# Nanobody substitutions against ribosomal protein bL25

The target was the large ribosomal subunit protein bL25 (L25 domain-containing protein) from Paenibacillus.

Target sequence: MALALQAERRVTETKGQLRQLRANGKVPGIVYGNGEENVPIVVDEKKLHPILAYHADSIVELDIPGIGTKQVRIESVQRDCLVGKCEHIDFRLVRGEADAGSKEAAEAEVDAARLEASAATES

Starting nanobody, numbered sequentially like the target: QVQLQESGGGLVQAGGSLRLSCAASGRTFDIPLMGWYRQAPGKERELVATITRGGYTAYADSVRGRFTIARDNAKNTVYLQMNSLNPEDTAVYYCNAFVYDPETDEEYRYWGQGTQVTVSS

Predicted complex (target, then binder):
């Protein structure tokens, strides 16, 4: 069963916005990678909690209205030092099954593609 | 609080190479995402490449296979190696960093001043 998480886009306009989102049971975050603009988002704290607790290393299907469903991994989590609640979360877009393993595999794939492009241009 | 200083731009002939550098200075903490954007005259700014602190890279389709982004975390510096340049790559290139700062509980997006890259035919 795939892990799914609903997200909503947000605008980063005002000081104190992040604190207000958390007061409403939301966790602010950002999605980046895959050659696309980063996307400021919010997710429901209650929905995020079990993913952080039991599936932090798993691929998550992040559904963002207007953009679609994206496969992501958790890249970084900032927690409140007093109570340990998630204060901010970073998601990294994955480019398919190769990225599911490790960053070394992703780096090797990029390096191999670059080498292949160089060989093609030498002909 | 964070300053981005770009270098390496200039004039180069088509087919040539150029290496851009961007050093981050100021209050130092982990910067999770750094990258390069570009803006040609009369066009909107576009993302070129990004790199995470952990080394995961991503590229716009228009530069994939020609550009390589790299990061030296010890120097807080990001590089963009640009090979096989063509006139369509002519633009002002901006270094960018996105930071959530837990001390201020705010998100910041920092930009460099931009460096001109001109590719002549």
């Amino acid at each position: 069963m795939a892990l799914a998480l609903q997200a909503e886009r947000r605008v980063t306009e005002t000081k104190g916005q992040l604190r207000q989102l958390r007061a409403n049971g939301k966790v602010p975050g950002i999605v980046y990678g895959n050659g696309e603009e980063n996307v400021p988002i919010v997710v429901d704290e209650k929905k995020l909690h079990p993913i952080l607790a039991y599936h932090a290393d798993s691929i998550v299907e992040l559904d963002i209205p207007g953009i679609g469903t994206k496969q992501v991994r958790i890249e970084s989590v900032q927690r409140d030092c007093l109570v340990g609640k998630c204060e901010h979360i970073d998601f990294r877009l994955v480019r398919g099954e190769a990225d599911a393993g490790s960053k070394e595999a992703a780096e090797a794939e990029v390096d191999a593609a670059r080498l292949e492009a160089s060989a093609a241009t030498e002909s | 609080q964070v300053q981005l200083q770009e270098s390496g731009g200039g004039l180069v002939q088509a087919g040539g190479s150029l290496r851009l550098s961007c050093a981050a200075s100021g209050r130092t903490f982990d910067i999770p995402l750094m990258g390069w954007y570009r803006q040609a005259p009369g066009k909107e700014r576009e993302l070129v490449a990004t790199i995470t602190r952990g080394g995961y890279t991503a590229y716009a389709d228009s530069v994939r296979g020609r550009f390589t982004i790299a990061r030296d975390n010890a120097k807080n510096t990001v590089y963009l190696q640009m090979n096989s340049l063509n006139p369509e790559d002519t633009a002002v290139y901006y270094c960018n960093a996105f930071v959530y700062d837990p001390e201020t509980d705010e998100e910041y997006r920092y930009w460099g001043q931009g460096t001109q890259v001109t590719v002549s035919s």

All structures and binding effects described here were computed rather than measured.

Variant 1. Gly55Met and Tyr100Trp were made in the starting nanobody. Gly55 in CDR2 had no steady contact, while Tyr100 in CDR3 packed against target Leu18, Gln78 and His88 and hydrogen-bonded to Arg22. The pair was predicted to leave binding about unchanged and was not kept. In a shifted pose, Met55 reached target Lys103, and Trp100 touched Gln78, Glu87 and His88 but lost Leu18 and Arg22. Gains and losses may have cancelled.

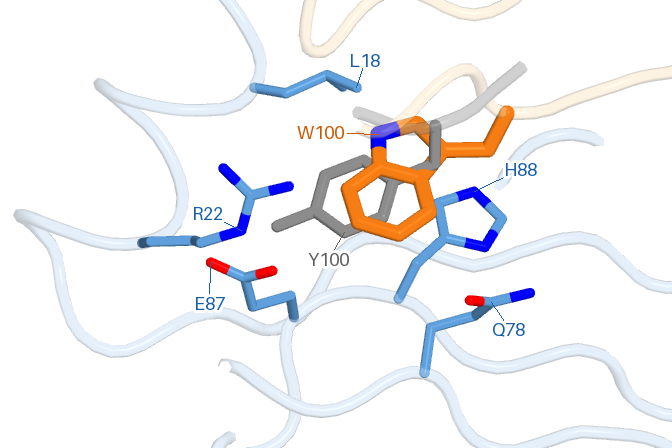
Tyr100Trp near target Leu18, Arg22, Gln78 and His88, with the old side chain gray, the new one orange and target residues blue. The close-ups each come from a single predicted structure, whose polar contacts are dashed; the discussion ignores those that don't recur across predictions.

Variant 2. Thr52Asn replaced a CDR2 residue lying against target Tyr32 and Glu75, and Arg109Phe removed a CDR3 hydrogen bond to target Asn38. Expected affinity hardly moved, so the starting design stayed. Asn52 hydrogen-bonded to target Glu75, and Phe109 met Thr12 and Pro40. However, the pose shifted and binder Asp105 lost its salt bridge to target Arg19, possibly offsetting these gains.

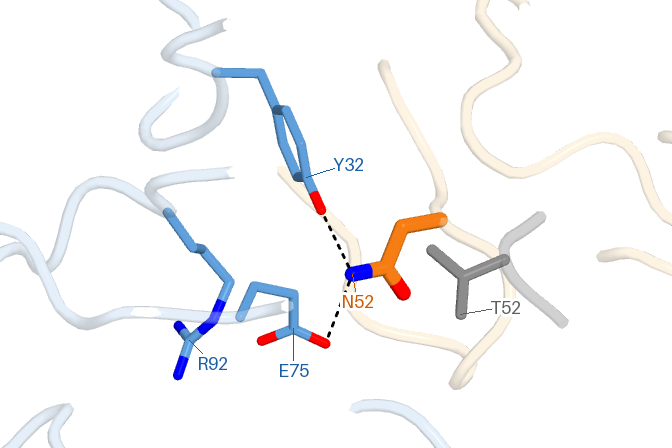
Thr52Asn beside target Tyr32, Glu75 and Arg92.

Variant 3. Gly55Asp put a charge at a position without steady contacts, and Tyr100Val replaced the ring lying among target Leu18, Gln78 and His88. This was predicted to diminish binding sharply and was dropped. No reliable pose emerged. Valine probably could not fill the tyrosine's space and had no hydroxyl for target Arg22, though Asp55 may also have contributed.

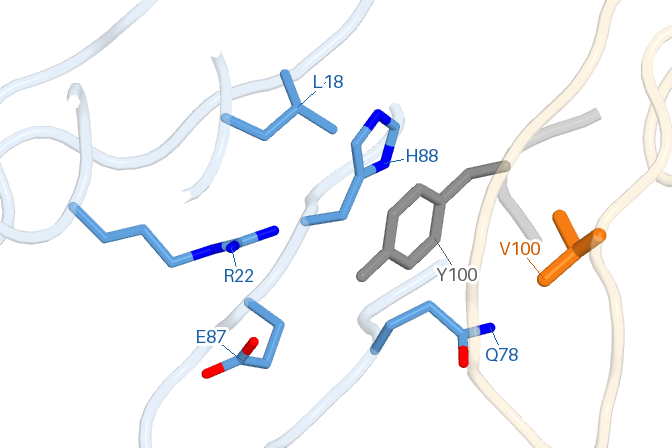
Tyr100Val with target Leu18, Arg22, Gln78 and His88.

Variant 4. Tyr56Lys and Asp105Ser came next. Tyr56 in CDR2 rested on target Arg92 and Ser102, and Asp105 in CDR3 formed salt bridges with target Arg19 and Arg22. The substitutions were expected to reduce affinity greatly and were discarded. The complex could not be placed with confidence. Plausibly, lysine was repelled by target Arg92, or serine left the other arginines without their charged partner.

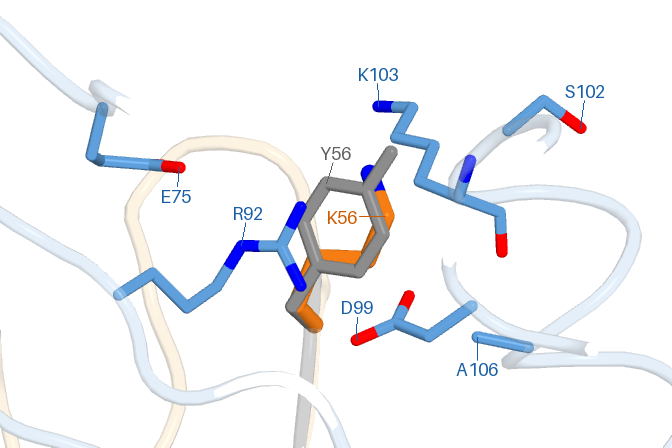
Tyr56Lys near target Glu75, Arg92, Ser102 and Lys103.

Variant 5. Ala58Ser altered a CDR2 contact with target Gly33 and Asn34. Glu107Asp shortened a CDR3 residue that formed a salt bridge with target Arg10, packed against Leu18 and hydrogen-bonded to His88. Together they were predicted to diminish binding, and the starting design remained. The pose was uncertain, so contacts offered no explanation, although aspartate's shorter reach may have mattered in this setting.

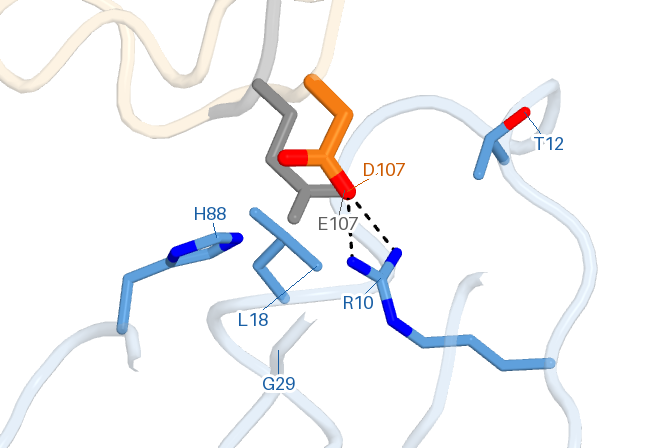
Glu107Asp with target Arg10, Leu18 and His88.

Variant 6. Leu33Glu changed the CDR1 residue resting on target Tyr32, while Arg109Leu removed the hydrogen bond to target Asn38. A large reduction in affinity was expected, and neither was retained. No dependable pose was found. Since binder Arg109 had been replaced in variant 2 without an overall penalty, placing a charge against the target's aromatic ring seemed the likelier cause.

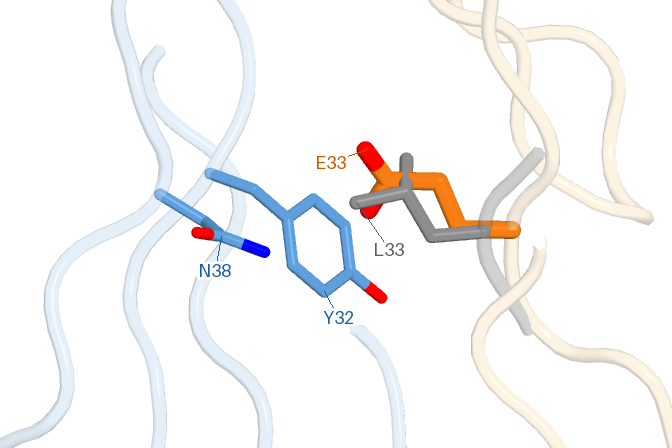
Leu33Glu beside target Tyr32 and Asn38.

Variant 7. Leu33Tyr enlarged the side chain touching target Tyr32, and Tyr100Val again removed the ring contacting target Leu18, Arg22, Gln78 and His88. The variant was predicted to diminish binding severely and was set aside. Its pose was unresolved. A second large drop with Val100 pointed toward that substitution, leaving the effect of binder Tyr33 unknown.

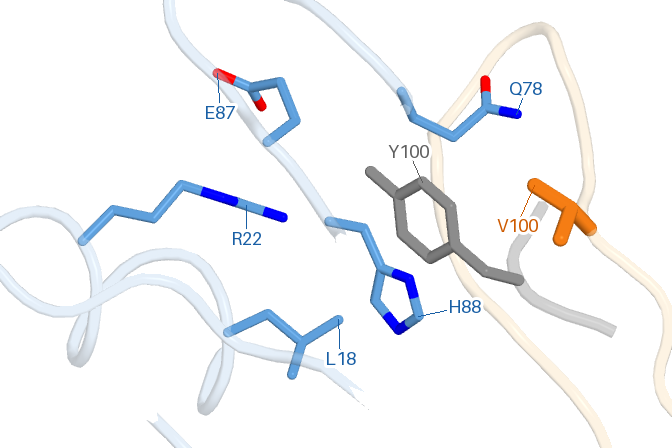
Tyr100Val among target Leu18, Arg22, Gln78 and His88.

Variant 8. Ala58Ser, beside target Gly33 and Asn34, was combined with Phe98Tyr, at a CDR3 ring touching target Ile30. This pair was expected to enhance affinity and became the best design so far. Ser58 hydrogen-bonded to the backbone of target Asn34 and Gly35, and Tyr98 to His88. Each added hydroxyl apparently found a partner without sacrificing packing, though Ser58 had not been enough in variant 5.

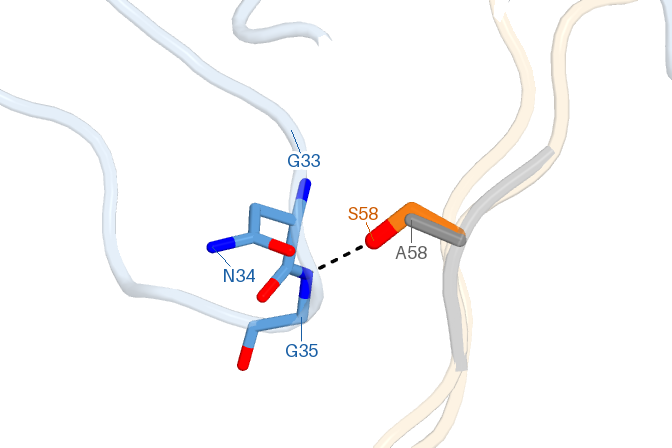
Ala58Ser against target Gly33, Asn34 and Gly35.

Variant 9. Pro32His and Arg109Phe were added to variant 8. Pro32 in CDR1 only grazed target Tyr32 and Asp90, and Arg109 now formed a salt bridge with target Glu37. The combination was predicted to boost binding and was carried forward. The pose shifted, with His32 packing against target Gln78 and hydrogen-bonding to Asp90, and Phe109 lying on Thr12 and Ile30. Histidine's polar ring probably suited the acidic neighbor, while the benefit of Phe109 remained unclear given variant 2.

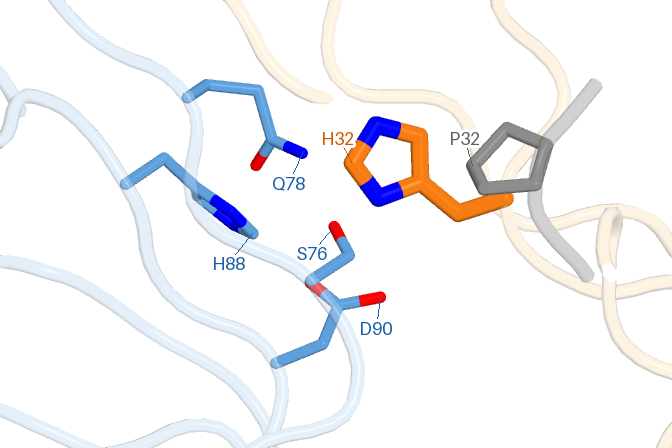
Pro32His near target Gln78, His88 and Asp90.

Variant 10. Tyr100Trp, at the ring bonded to target Arg22, was paired with Thr104Ile, at a CDR3 residue that brushed target Arg19. They were expected to reduce affinity, so variant 9 stayed. Trp100 again traded target Leu18 and Arg22 for Glu87, and Ile104 made no steady contact. Tryptophan may have been a poorer fit whose cost was masked by other gains in variant 1.

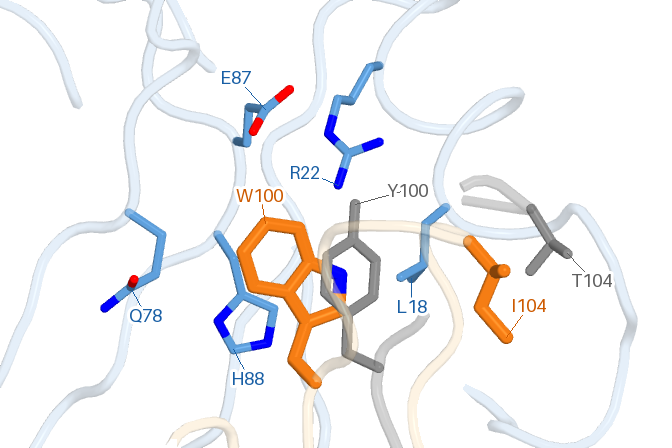
Tyr100Trp and Thr104Ile, shown with target Leu18, Arg22, Gln78, Glu87 and His88.

Variant 11. Thr57His changed a CDR2 residue with no lasting contact, and Tyr98Arg replaced the ring touching target Ile30 and His88. Binding was predicted to diminish steeply, and the variant was rejected. It yielded no trustworthy pose. A flexible, charged arginine was probably a poor replacement for an aromatic ring against the nonpolar target Ile30.

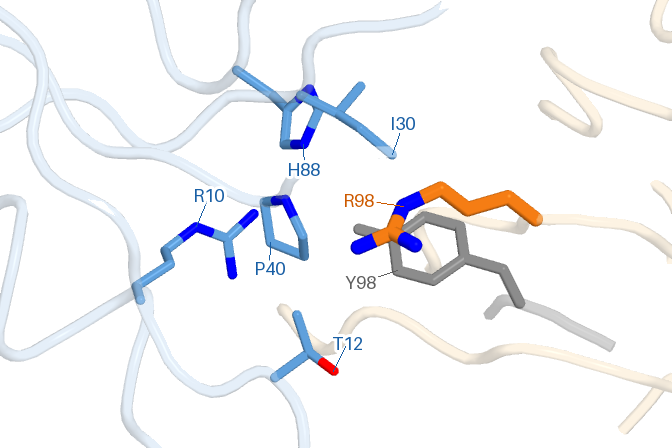
Tyr98Arg near target Arg10, Ile30, Pro40 and His88.

Variant 12. Tyr56Trp enlarged the ring on target Arg92, and Phe109Tyr added a hydroxyl to the ring on target Thr12 and Ile30. Little change in affinity was expected, and variant 9 remained the best design so far. Trp56 covered target Arg92, Ser102 and Lys103, whereas Tyr109 only skimmed Ile30 and Asn38. Broader packing at one site may have balanced looser packing at the other.

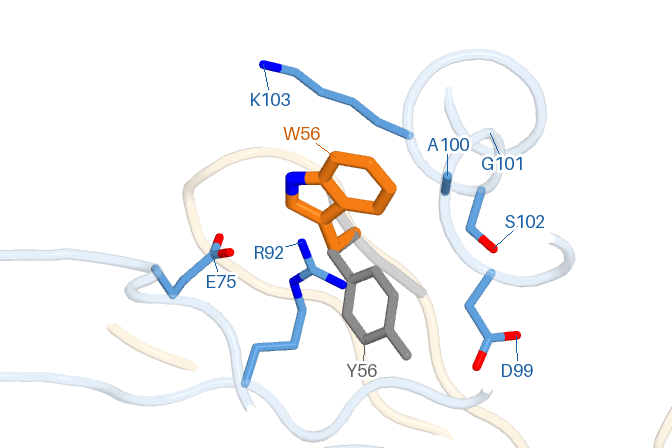
Tyr56Trp with target Arg92, Ser102 and Lys103.

Variant 13. Thr57Asn altered a residue without steady contacts, and Glu107Asn removed the charge paired with target Arg10. These substitutions were predicted to diminish binding greatly and were not kept. In a shifted pose, Asn57 touched target Ala108 and Asn107 touched Leu18, but the salt bridge was gone, as were hydrogen bonds from binder Thr52 and Ser58. The missing negative charge was a likely cause.

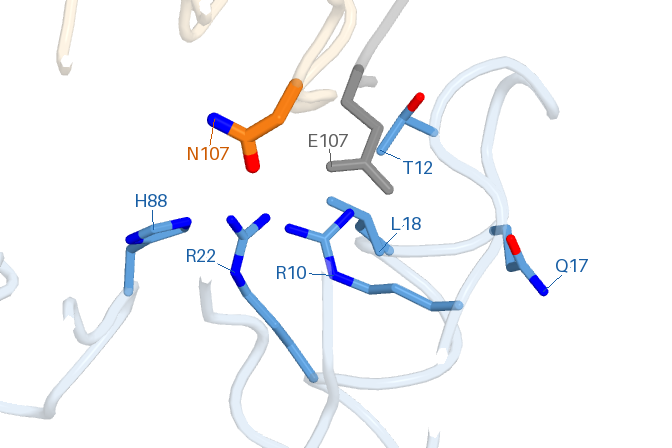
Glu107Asn near target Arg10, Thr12 and Leu18.

Variant 14. Tyr56Asp replaced the ring on target Arg92, and Tyr59Ile changed a CDR2 residue in faint contact with target Asn34 and Gly35. The pair was expected to reduce affinity and was dropped. The pose moved, and Ile59 stayed peripheral. Asp56 formed a salt bridge with target Arg92 but sat near the like-charged Glu75. That repulsion and the loss of the ring may have outweighed the bridge.

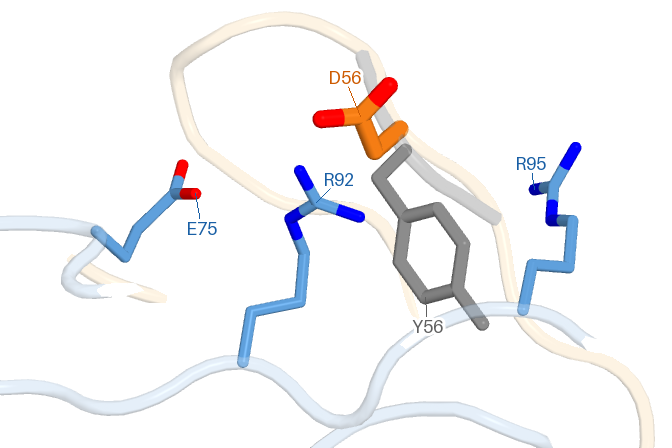
Tyr56Asp with target Glu75, Arg92 and Arg95.

Variant 15. Tyr59Gln, at the position skimming target Asn34 and Gly35, was combined with Pro102Arg, at a CDR3 position lacking steady contacts. This was predicted to boost binding and replaced variant 9 as the best design so far. The pose shifted and Gln59 remained marginal, while Arg102 hydrogen-bonded to the backbone of target Arg79. Arginine's long reach offered a plausible explanation, though neither substitution was tested alone.

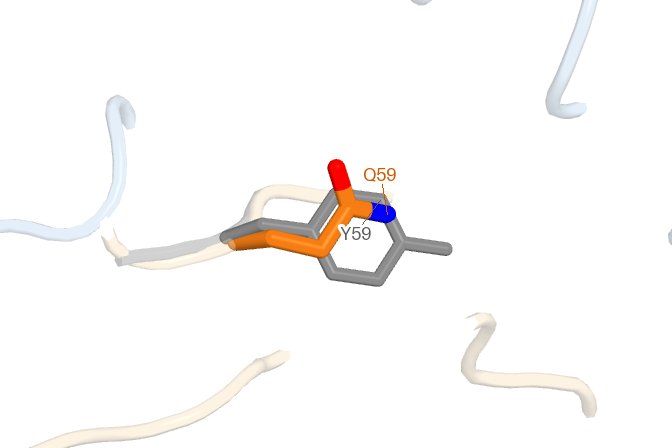
Tyr59Gln, with no target residue close enough to be drawn.

Variant 16. Glu107Asp and Tyr108Asn were made in variant 15. Glu107 paired with target Arg10 and touched Thr12, while Tyr108 had no steady contact. The substitutions were expected to enhance affinity, and both were adopted. Asp107 kept those contacts and added a backbone-to-backbone hydrogen bond with target Glu13, against which Asn108 packed, although binder Asp105 lost target Arg19. Unlike in variant 5, Glu107 had already left target His88, so shortening it may have cost less.

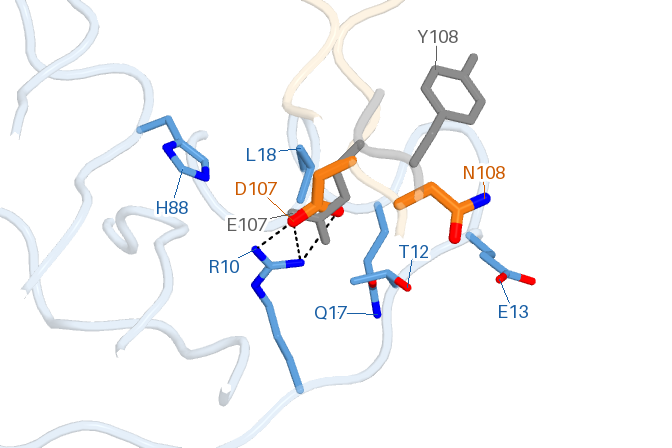
Glu107Asp and Tyr108Asn beside target Arg10, Thr12 and Glu13.

Variant 17. Tyr98Phe removed the hydroxyl bonded to target His88, and Tyr100Ser removed the ring contacting target Leu18, Arg22, Gln78 and His88. A large loss of binding was predicted, so variant 16 stayed. The pose shifted: Phe98 touched target Thr12, Ile30 and Pro40, Ser100 held no steady contact, and binder His32 lost target Gln78 and Asp90. As with valine, a small residue at binder position 100 seemed unable to anchor the loop.

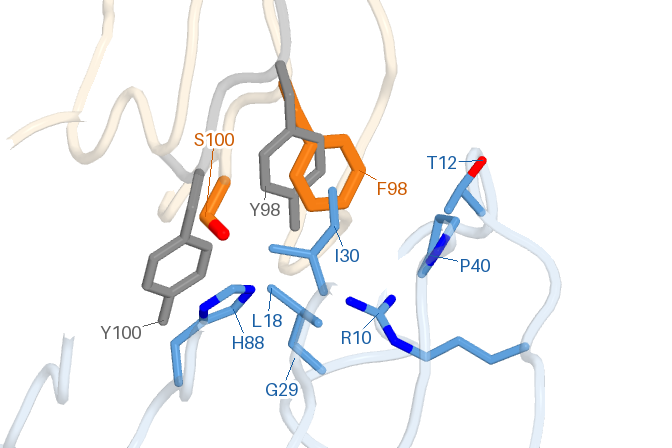
Tyr98Phe and Tyr100Ser, shown with target Thr12, Leu18, Ile30, Pro40 and His88.

Variant 18. Thr50His changed a CDR2 residue that lightly touched target Asn38, and Tyr56Asp replaced a ring now lying against target Glu75, Arg92, Ser102 and Lys103. The pair was expected to reduce affinity and was not retained. In a shifted pose, His50 packed against target Tyr32 and hydrogen-bonded to Asn38 and the Gly33 backbone. Asp56 again paired with target Arg92 close to Glu75, and its narrower contact and charge repulsion probably outweighed those gains.

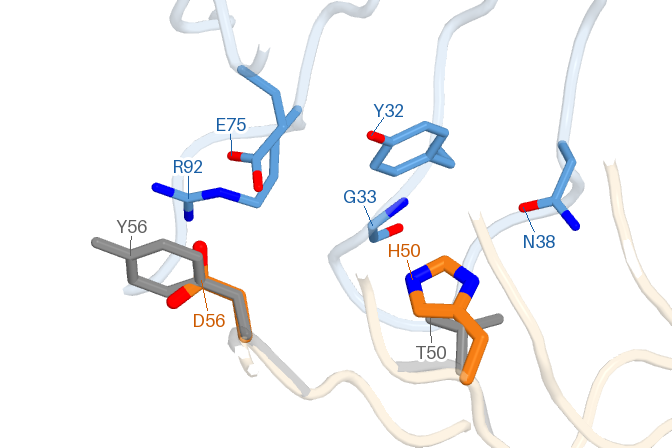
Thr50His and Tyr56Asp near target Tyr32, Gly33, Asn38, Glu75 and Arg92.

Variant 16 was the best design overall, carrying Pro32His, Ala58Ser, Tyr59Gln, Phe98Tyr, Pro102Arg, Glu107Asp, Tyr108Asn and Arg109Phe. It had a confidently modelled interface and was predicted to boost binding greatly over the starting nanobody.

Final sequence: QVQLQESGGGLVQAGGSLRLSCAASGRTFDIHLMGWYRQAPGKERELVATITRGGYTSQADSVRGRFTIARDNAKNTVYLQMNSLNPEDTAVYYCNAYVYDRETDEDNFYWGQGTQVTVSS

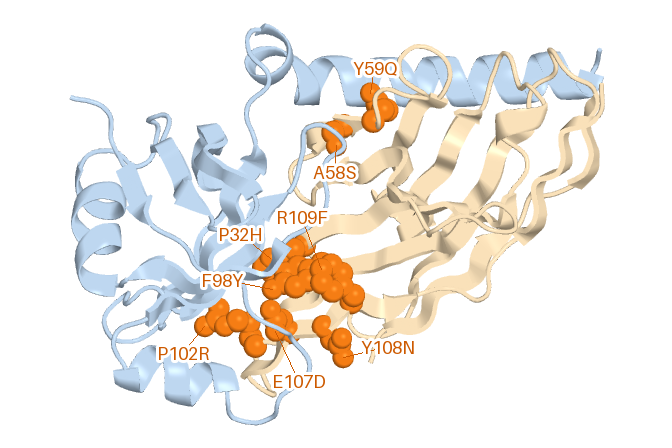
The final complex, with the target pale blue, the binder pale orange and side chains that differ from the start as orange spheres.

For this target, the predictions favored aromatic side chains at the binder's main contacts: Tyr100 against target Leu18, Arg22, Gln78 and His88, Tyr98 against Ile30 and His88, and tyrosine or tryptophan at position 56 over Arg92. Binder Leu33 on target Tyr32 and Phe109 on Ile30 supplied further nonpolar packing. Around these, the favored designs placed acidic binder residues at 105 and 107, facing target Arg22 and Arg10. They also carried polar groups with nearby partners: binder His32 for target Asp90, Ser58 for the Gly35 backbone, Arg102 for the Arg79 backbone and Asn108 beside Glu13.

The predictions disfavored variants with a small residue at binder position 100, a charge at 33, 56 or 98, or no negative charge at 105 or 107. Because substitutions always came in pairs, each of these preferences remained an inference, and the two outcomes with Glu107Asp suggested that a side chain's value could depend on the design around it.